Interviewer: We start with a 73-residue minibinder against the protein GrpE from Vibrio cholerae serotype O1.

The target sequence is MSNEEIKNKDEQLQQDAVETEAEVVGTDADIDWNQAADEIDEKEAKIAQLEAALLVSEERVKEQQDSVLRARAEVENMRRRSEQEVDKARKFALSRFAEELLPVIDNLERAIQAADGEVEAIKPLLEGVELTHKTFVDTIAKFGLKEINPHGEVFNPEFHQAMSIQESAEHEPNTVMFVMQKGYELNGRVLRPAMVMVSK

The starting binder is SDEMEFRLRYALFFAQGSIVLLLQYLESGGDPEAQEALFEHIRLGEKVASAESEEEAEAAFAEQKAHYARVAQ

Predicted structure:
Amino acid sequence: MSNEEIKNKDEQLQQDAVETEAEVVGTDADIDWNQAADEIDEKEAKIAQLEAALLVSEERVKEQQDSVLRARAEVENMRRRSEQEVDKARKFALSRFAEELLPVIDNLERAIQAADGEVEAIKPLLEGVELTHKTFVDTIAKFGLKEINPHGEVFNPEFHQAMSIQESAEHEPNTVMFVMQKGYELNGRVLRPAMVMVSK
Amino acid sequence: SDEMEFRLRYALFFAQGSIVLLLQYLESGGDPEAQEALFEHIRLGEKVASAESEEEAEAAFAEQKAHYARVAQ
């Protein structure tokens, strides 16, 4: 009952406009300025507390966002590096595997070169060797393993290795006159250069 | 001659055996044992090619044929 009467007086005093500039000294008891000031102070303290908590929460969100971005970057870098390592390992294994097949082709070619095709007794066998050579070369070509056989071409040190240089009336200078051993490339990379005889 | 016929028979066996073992490796999806079988066949073929006598060549070729018989499916 009496507390409501006091509040009504406080509201009436505030409605009279310009609050009295007279300081509240001592027993100005009809107006509970101390309760009004305490309520304002409590609200201001709560606002400050909530603002501080908001700033802490905003900082945590920012820190979490930064942490997620860093983690995503790390995962992407690891994924990219892993893909590069897998591709590098695959290319190296394919190259080493392909190099191990070359002696088979070389032996077939040497046998064909050494055979006297005019000997009737060996003709069927030589034809079988020639067919097998073609089959082998065609088979490895499916993996991108292609021969370098530059007979009559201009010498190219990127794909060819000169084993001999000789004068020739029939060839222009710097021309591959004879391929001593075929080279091989895997998907555009040279595994072994062609070993050639070059004109001068 | 007998030397030329040996050379052609060896070359044919070396190459055909290599094709078979290569296909086995591919069909296996890259099985390491199949790869080793192929590479050993090739190593033995090179041993025949580098032999210093007919007896050494024939012994190495027999070894190659025995290896192929064990590993070819």

How does it sit?

Designer: Every structure and outcome here is a computed prediction, not a measurement. The binder's first helix lies along a largely hydrophobic helical surface, from Met4 on target Ala115 to Leu26 on target Phe143. Its second helix covers the target from Phe97 to Val104. This design is our first baseline, the best so far against which each mutant is judged.

Interviewer: What would you expect from binder Leu8 to Tyr with Ser18 to Asp? Leu8 nestles among target Ala111, Ile122, Leu125, Leu126 and Val129, and Ser18 meets target Val104.

Designer: Expect much weaker binding, with no reliable placement on the target. Tyrosine may crowd the pocket, and aspartate puts charge against a nonpolar surface, so either could be responsible.

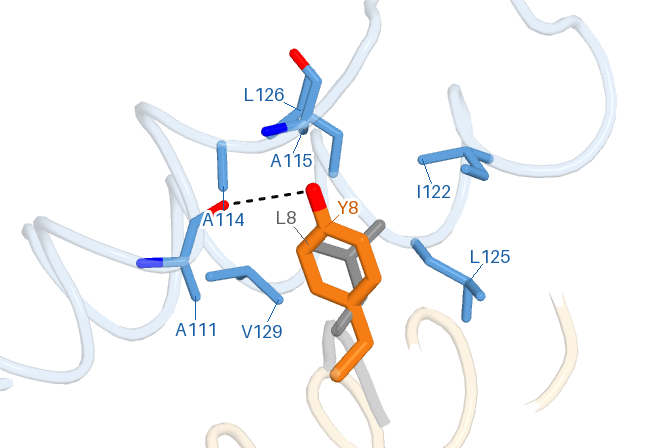
Binder Leu8 to Tyr near target Ile122, Leu125 and Val129, with the old side chain gray, the new one orange and target residues blue. Each close-up shows one of several predicted models, with close polar atoms joined by dashes; some don't hold up in repeat predictions, and the text doesn't count them.

Interviewer: Is binder Arg7 to Ile, Tyr10 to Asn, Gln16 to Tyr and Tyr25 to Val an upgrade or a downgrade? On the target, the originals respectively touch Ala111 and Ala114, hydrogen-bond to Asn107, graze Thr132 and rest on Phe97.

Designer: A predicted downgrade, without a dependable pose. Trimming two contacting tyrosines may cost useful surface, but the effects can't be separated.

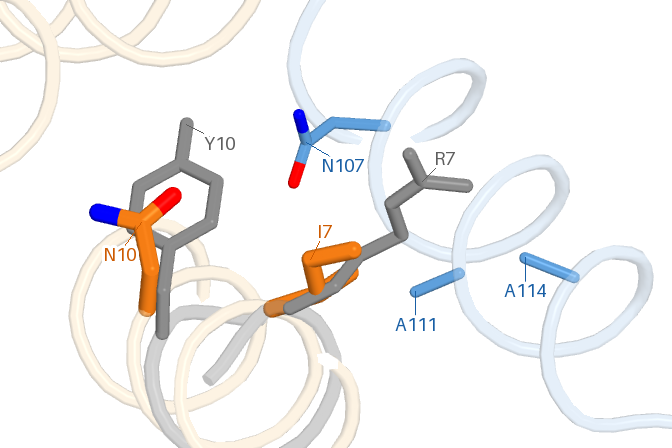
Binder Arg7 to Ile and Tyr10 to Asn, with target Asn107, Ala111 and Ala114.

Interviewer: What's binder Leu26 to Phe likely to do? The leucine leans on target Phe143.

Designer: Likely enhance binding, so Phe26 joins the baseline. It still meets target Phe143, and an aromatic ring plausibly fits that neighbor better. The gain comes despite binder Arg7 losing target Ala111 and Ala114.

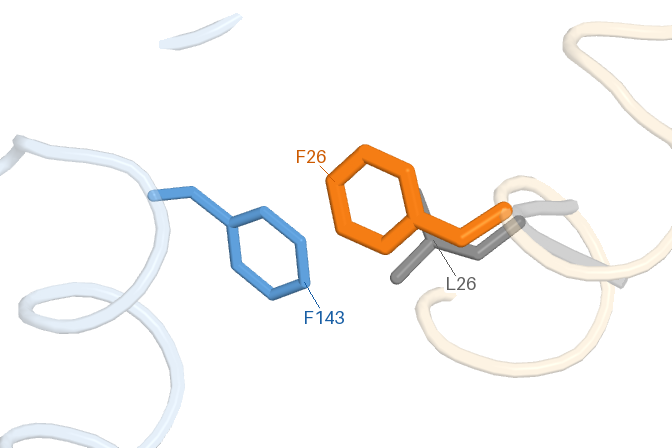
Binder Leu26 to Phe beside target Phe143.

Interviewer: Suppose the binder takes Leu8 to Gly, Arg9 to Val, Gln35 to Val and Phe39 to Leu. The first two share target Leu125, and the others, on helix two, share target Phe97. What happens?

Designer: Binding would probably weaken sharply, and no convincing complex emerges. Glycine could empty the Leu8 pocket and loosen the helix, though the other substitutions may contribute.

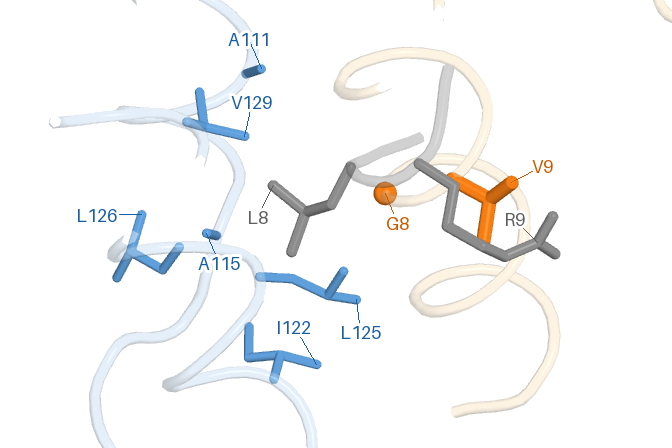
Binder Leu8 to Gly and Arg9 to Val, with target Ile122, Leu125 and Val129.

Interviewer: How should binder Met4 to Glu with Arg70 to Lys rank? Met4 covers target Ala114 and Ala115, while Arg70, on helix three, makes no lasting contact.

Designer: Below the baseline in predicted binding. Glu4 touches target Ala115 and Ile122 and hydrogen-bonds to the target's Asp116 backbone. Binder Gln16 gains a hydrogen bond to target Thr132, while Tyr10 loses its bond to target Asn107. That mixed exchange doesn't clearly explain the drop.

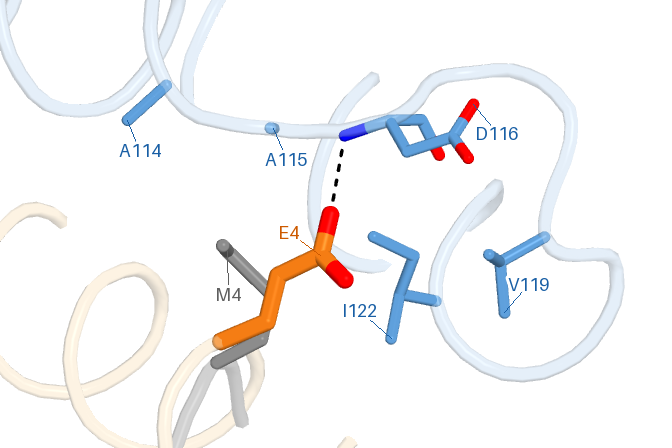
Binder Met4 to Glu near target Ala115, Asp116 and Ile122.

Interviewer: Does binder Met4 to Glu help or compromise binding when paired with Gln35 to Phe? The originals touch target Ala114 and Ala115, and target Phe97, respectively.

Designer: It severely compromises predicted binding. Phenylalanine beside target Phe97 sounds reasonable, but the pose is too uncertain to supply an explanation.

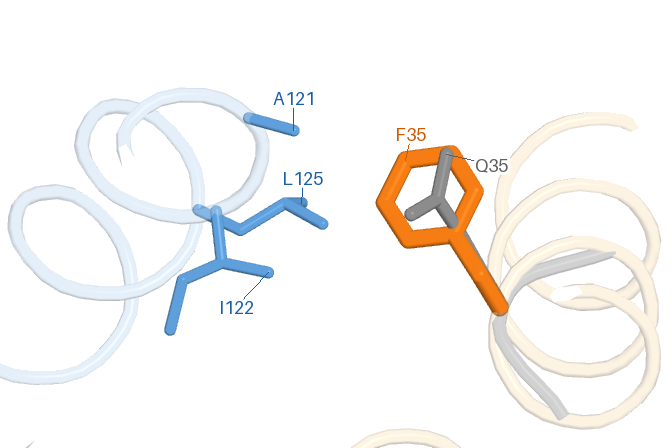
Binder Gln35 to Phe, with the old binder overlaid on the new pose, near target Ala121, Ile122 and Leu125.

Interviewer: What would you expect from binder Leu22 to Met alone? This first-helix leucine also sits against target Phe97.

Designer: Expect far weaker binding. Met22 meets target Leu101 instead. Binder Gln35 loses target Phe97 and Tyr10 loses target Asn107, although Phe26 gains Phe97. The flexible methionine may favor a poorer arrangement in this particular background.

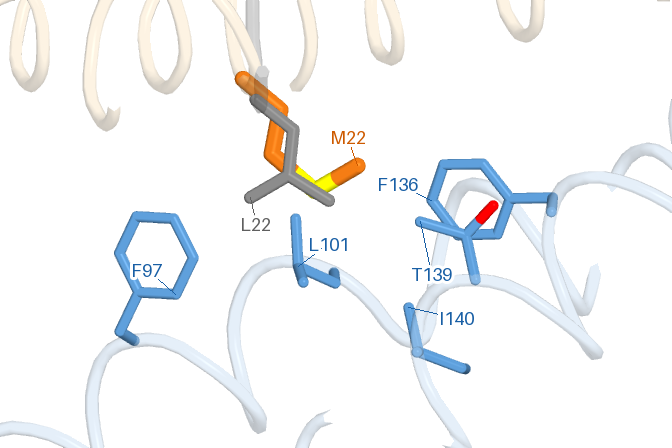
Binder Leu22 to Met among target Phe97, Leu101 and Ile140.

Interviewer: Would binder Arg9 to Tyr, at its contact with target Leu125, count as a step up or down?

Designer: A step down, by prediction. Tyrosine only brushes Leu125, and binder Tyr10 again loses target Asn107. Arginine's long, flexible stem may follow the leucine better than a rigid ring can.

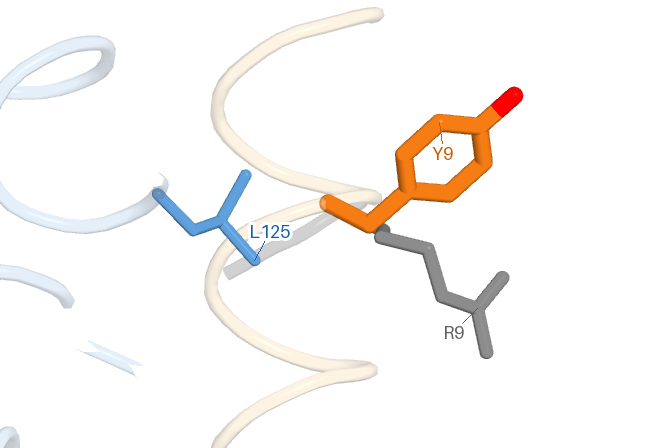
Binder Arg9 to Tyr beside target Leu125.

Interviewer: What are binder Leu8 to Met, Leu12 to Lys, Ile42 to Trp and Glu46 to Phe likely to do? Both leucines touch target Val129, Ile42 meets target Leu101 and Val104, and Glu46 meets target Pro103.

Designer: Likely diminish binding greatly, leaving no trustworthy pose. Lysine on a hydrophobic patch and added bulk on helix two are both plausible causes.

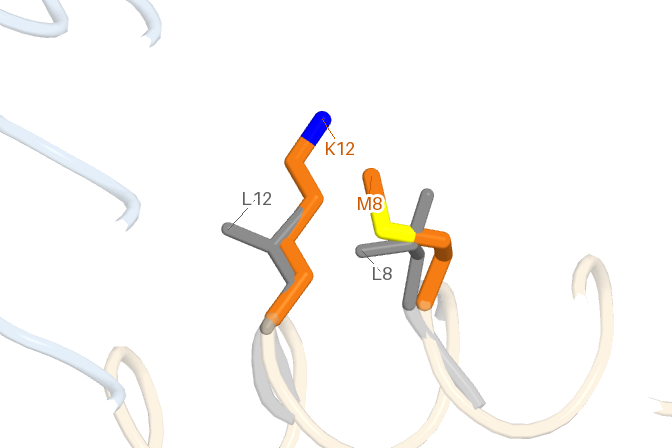
Binder Leu8 to Met and Leu12 to Lys, with the old binder overlaid on the new pose and no target residue near enough to draw.

Interviewer: Suppose we combine binder Met4 to Glu, Phe14 to Trp, Leu22 to Met and Gln35 to Phe. Met4 touches target Ala114 and Ala115, Phe14 lies on target Val104 and Asn107, and the other two share target Phe97. What happens?

Designer: Binding would likely improve, and all four enter the baseline. Trp14 extends to target Pro103, Met22 meets target Leu94, Phe97 and Ile140, and Phe35 lies against target Arg96 and Phe97. Glu4 hydrogen-bonds to the target's Asp116 backbone, and binder Gln16 to target Thr132. Three of these substitutions appear in losing mutants, so their value seems to depend on their neighbors.

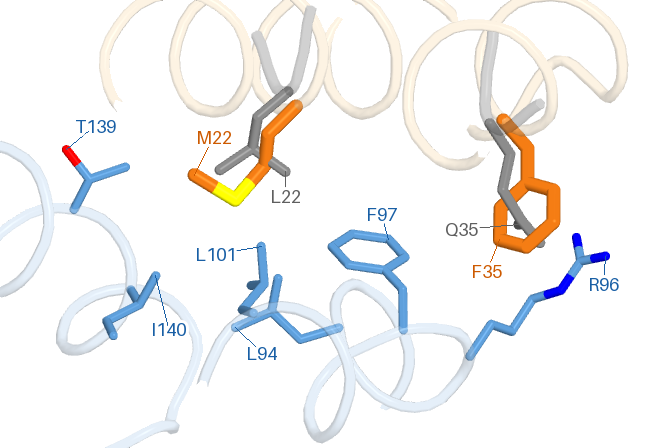
Binder Leu22 to Met and Gln35 to Phe, with target Leu94, Arg96, Phe97 and Ile140.

Interviewer: Where does reverting binder Trp14 to Phe rank? The tryptophan spans target Pro103, Val104 and Asn107.

Designer: Far below the baseline in modelled binding, which isolates tryptophan's importance here. Phenylalanine misses Pro103, and binder Ala11, Ala15 and Gln16 lose interactions with target Leu108, Phe136 and Thr132, respectively. The larger ring may seat the whole helix. Binder Tyr10 regains its hydrogen bond to target Asn107, evidently without compensating.

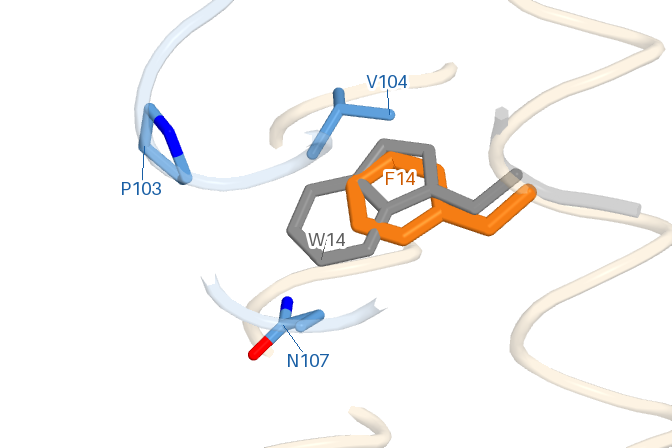
Binder Trp14 to Phe against target Pro103, Val104 and Asn107.

Interviewer: Does binder Ala15 to Trp with Tyr25 to Trp help or compromise binding? Ala15 faces target Leu108 and Phe136, and Tyr25 rests on target Phe97.

Designer: It badly compromises computed binding, and the binder finds no convincing position. There is probably too little room for tryptophan at 15, though neither substitution is isolated.

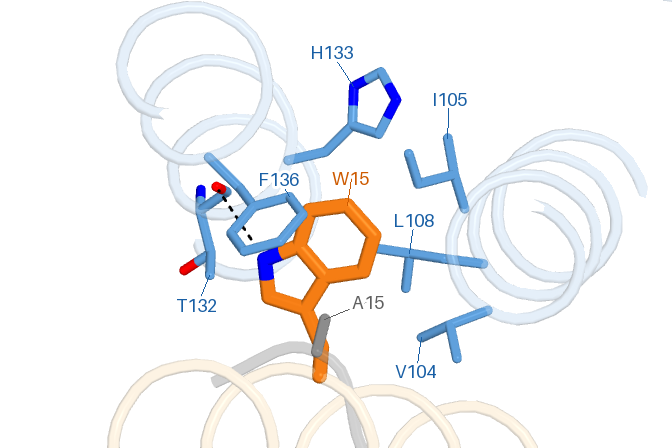
Binder Ala15 to Trp among target Leu108, Thr132 and Phe136.

Interviewer: What would you expect from Phe39 to Leu with Ala49 to Leu on the binder's second helix? Phe39 touches target Glu100, and Ala49 has no persistent partner.

Designer: Expect stronger binding, so both carry forward. Leu39 only skims target Phe97 and Glu100, Leu49 just reaches target Asn107 and Arg110, and binder Tyr25 gains a hydrogen bond to target Arg96. The helices may settle more comfortably, but such light contacts don't reveal which substitution helps.

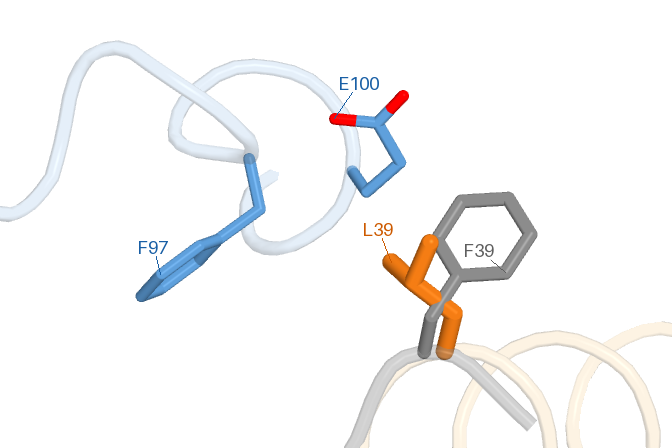
Binder Phe39 to Leu near target Phe97 and Glu100.

Interviewer: Is binder Trp14 to Phe, Ala15 to Gly, Gln16 to Arg and Leu49 to Ala an upgrade or a downgrade? On the target, the originals respectively cover the Pro103 patch, touch Leu108 and Phe136, hydrogen-bond to Thr132, and graze Asn107 and Arg110.

Designer: A predicted downgrade. Phe14 loses Pro103, Gly15 makes only faint contact, Arg16 touches Thr132 without the hydrogen bond, and Ala49 falls out of reach. Thinner packing overall is a plausible reason.

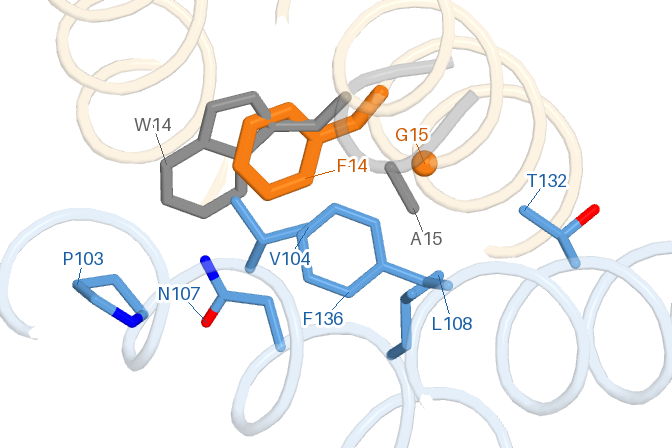
Binder Trp14 to Phe and Ala15 to Gly, with target Pro103, Leu108 and Phe136.

Interviewer: What's binder Ala11 to Met with Phe35 to Glu likely to do? Ala11 touches target Leu108, and Phe35 lies on target Arg96 and Phe97.

Designer: Likely little, so the baseline stays. Met11 adds target Asn107 and Ala111, and Glu35 forms a salt bridge with Arg96. However, binder Trp14 loses target Pro103, and binder Arg7 nears the like-charged target Arg110. Gains and losses may cancel.

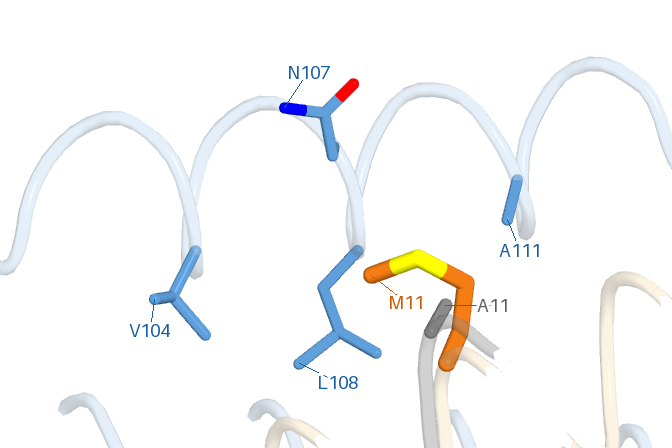
Binder Ala11 to Met near target Asn107, Leu108 and Ala111.

Interviewer: Which design comes out best overall?

Designer: The binder carrying Met4 to Glu, Phe14 to Trp, Leu22 to Met, Leu26 to Phe, Gln35 to Phe, Phe39 to Leu and Ala49 to Leu. Its predicted binding is far better than the start's, with a confidently modelled interface.

Its sequence is SDEEEFRLRYALFWAQGSIVLMLQYFESGGDPEAFEALLEHIRLGEKVLSAESEEEAEAAFAEQKAHYARVAQ

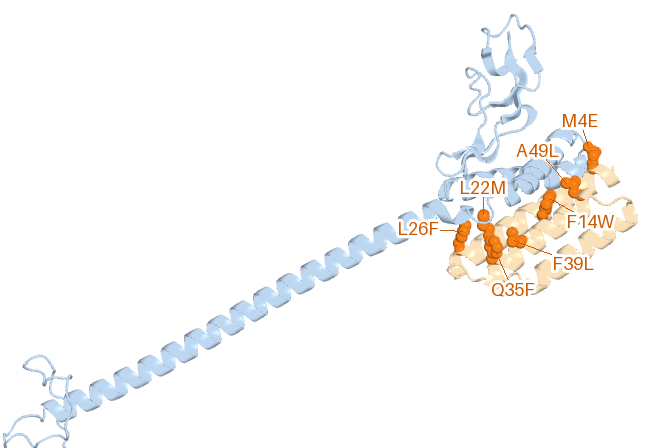
The final complex, with the target pale blue, the binder pale orange and side chains that differ from the start as orange spheres.

Interviewer: So what does this target want from a binder?

Designer: The predictions favor a closely fitted hydrophobic face on helix one. That means leucines at binder positions 8 and 12 around target Val129, a small alanine at 15 facing target Leu108 and Phe136, and, best supported by single substitutions, tryptophan at 14 reaching target Pro103 and phenylalanine at 26 against target Phe143.

Binder Met22, Tyr25, Phe35 and Leu38 surround target Phe97, though methionine succeeds only in combination, and glutamate at 35 is tolerated alongside Met11. Hydrogen bonds from binder Glu4, Gln16 and Tyr25 accompany that packing.

The predictions disfavor shrinking Trp14 to phenylalanine or replacing Arg9 with tyrosine. More tentatively, since these changes come in groups, they argue against replacing Leu8, putting bulk at 15, or introducing charge at 12 or 18.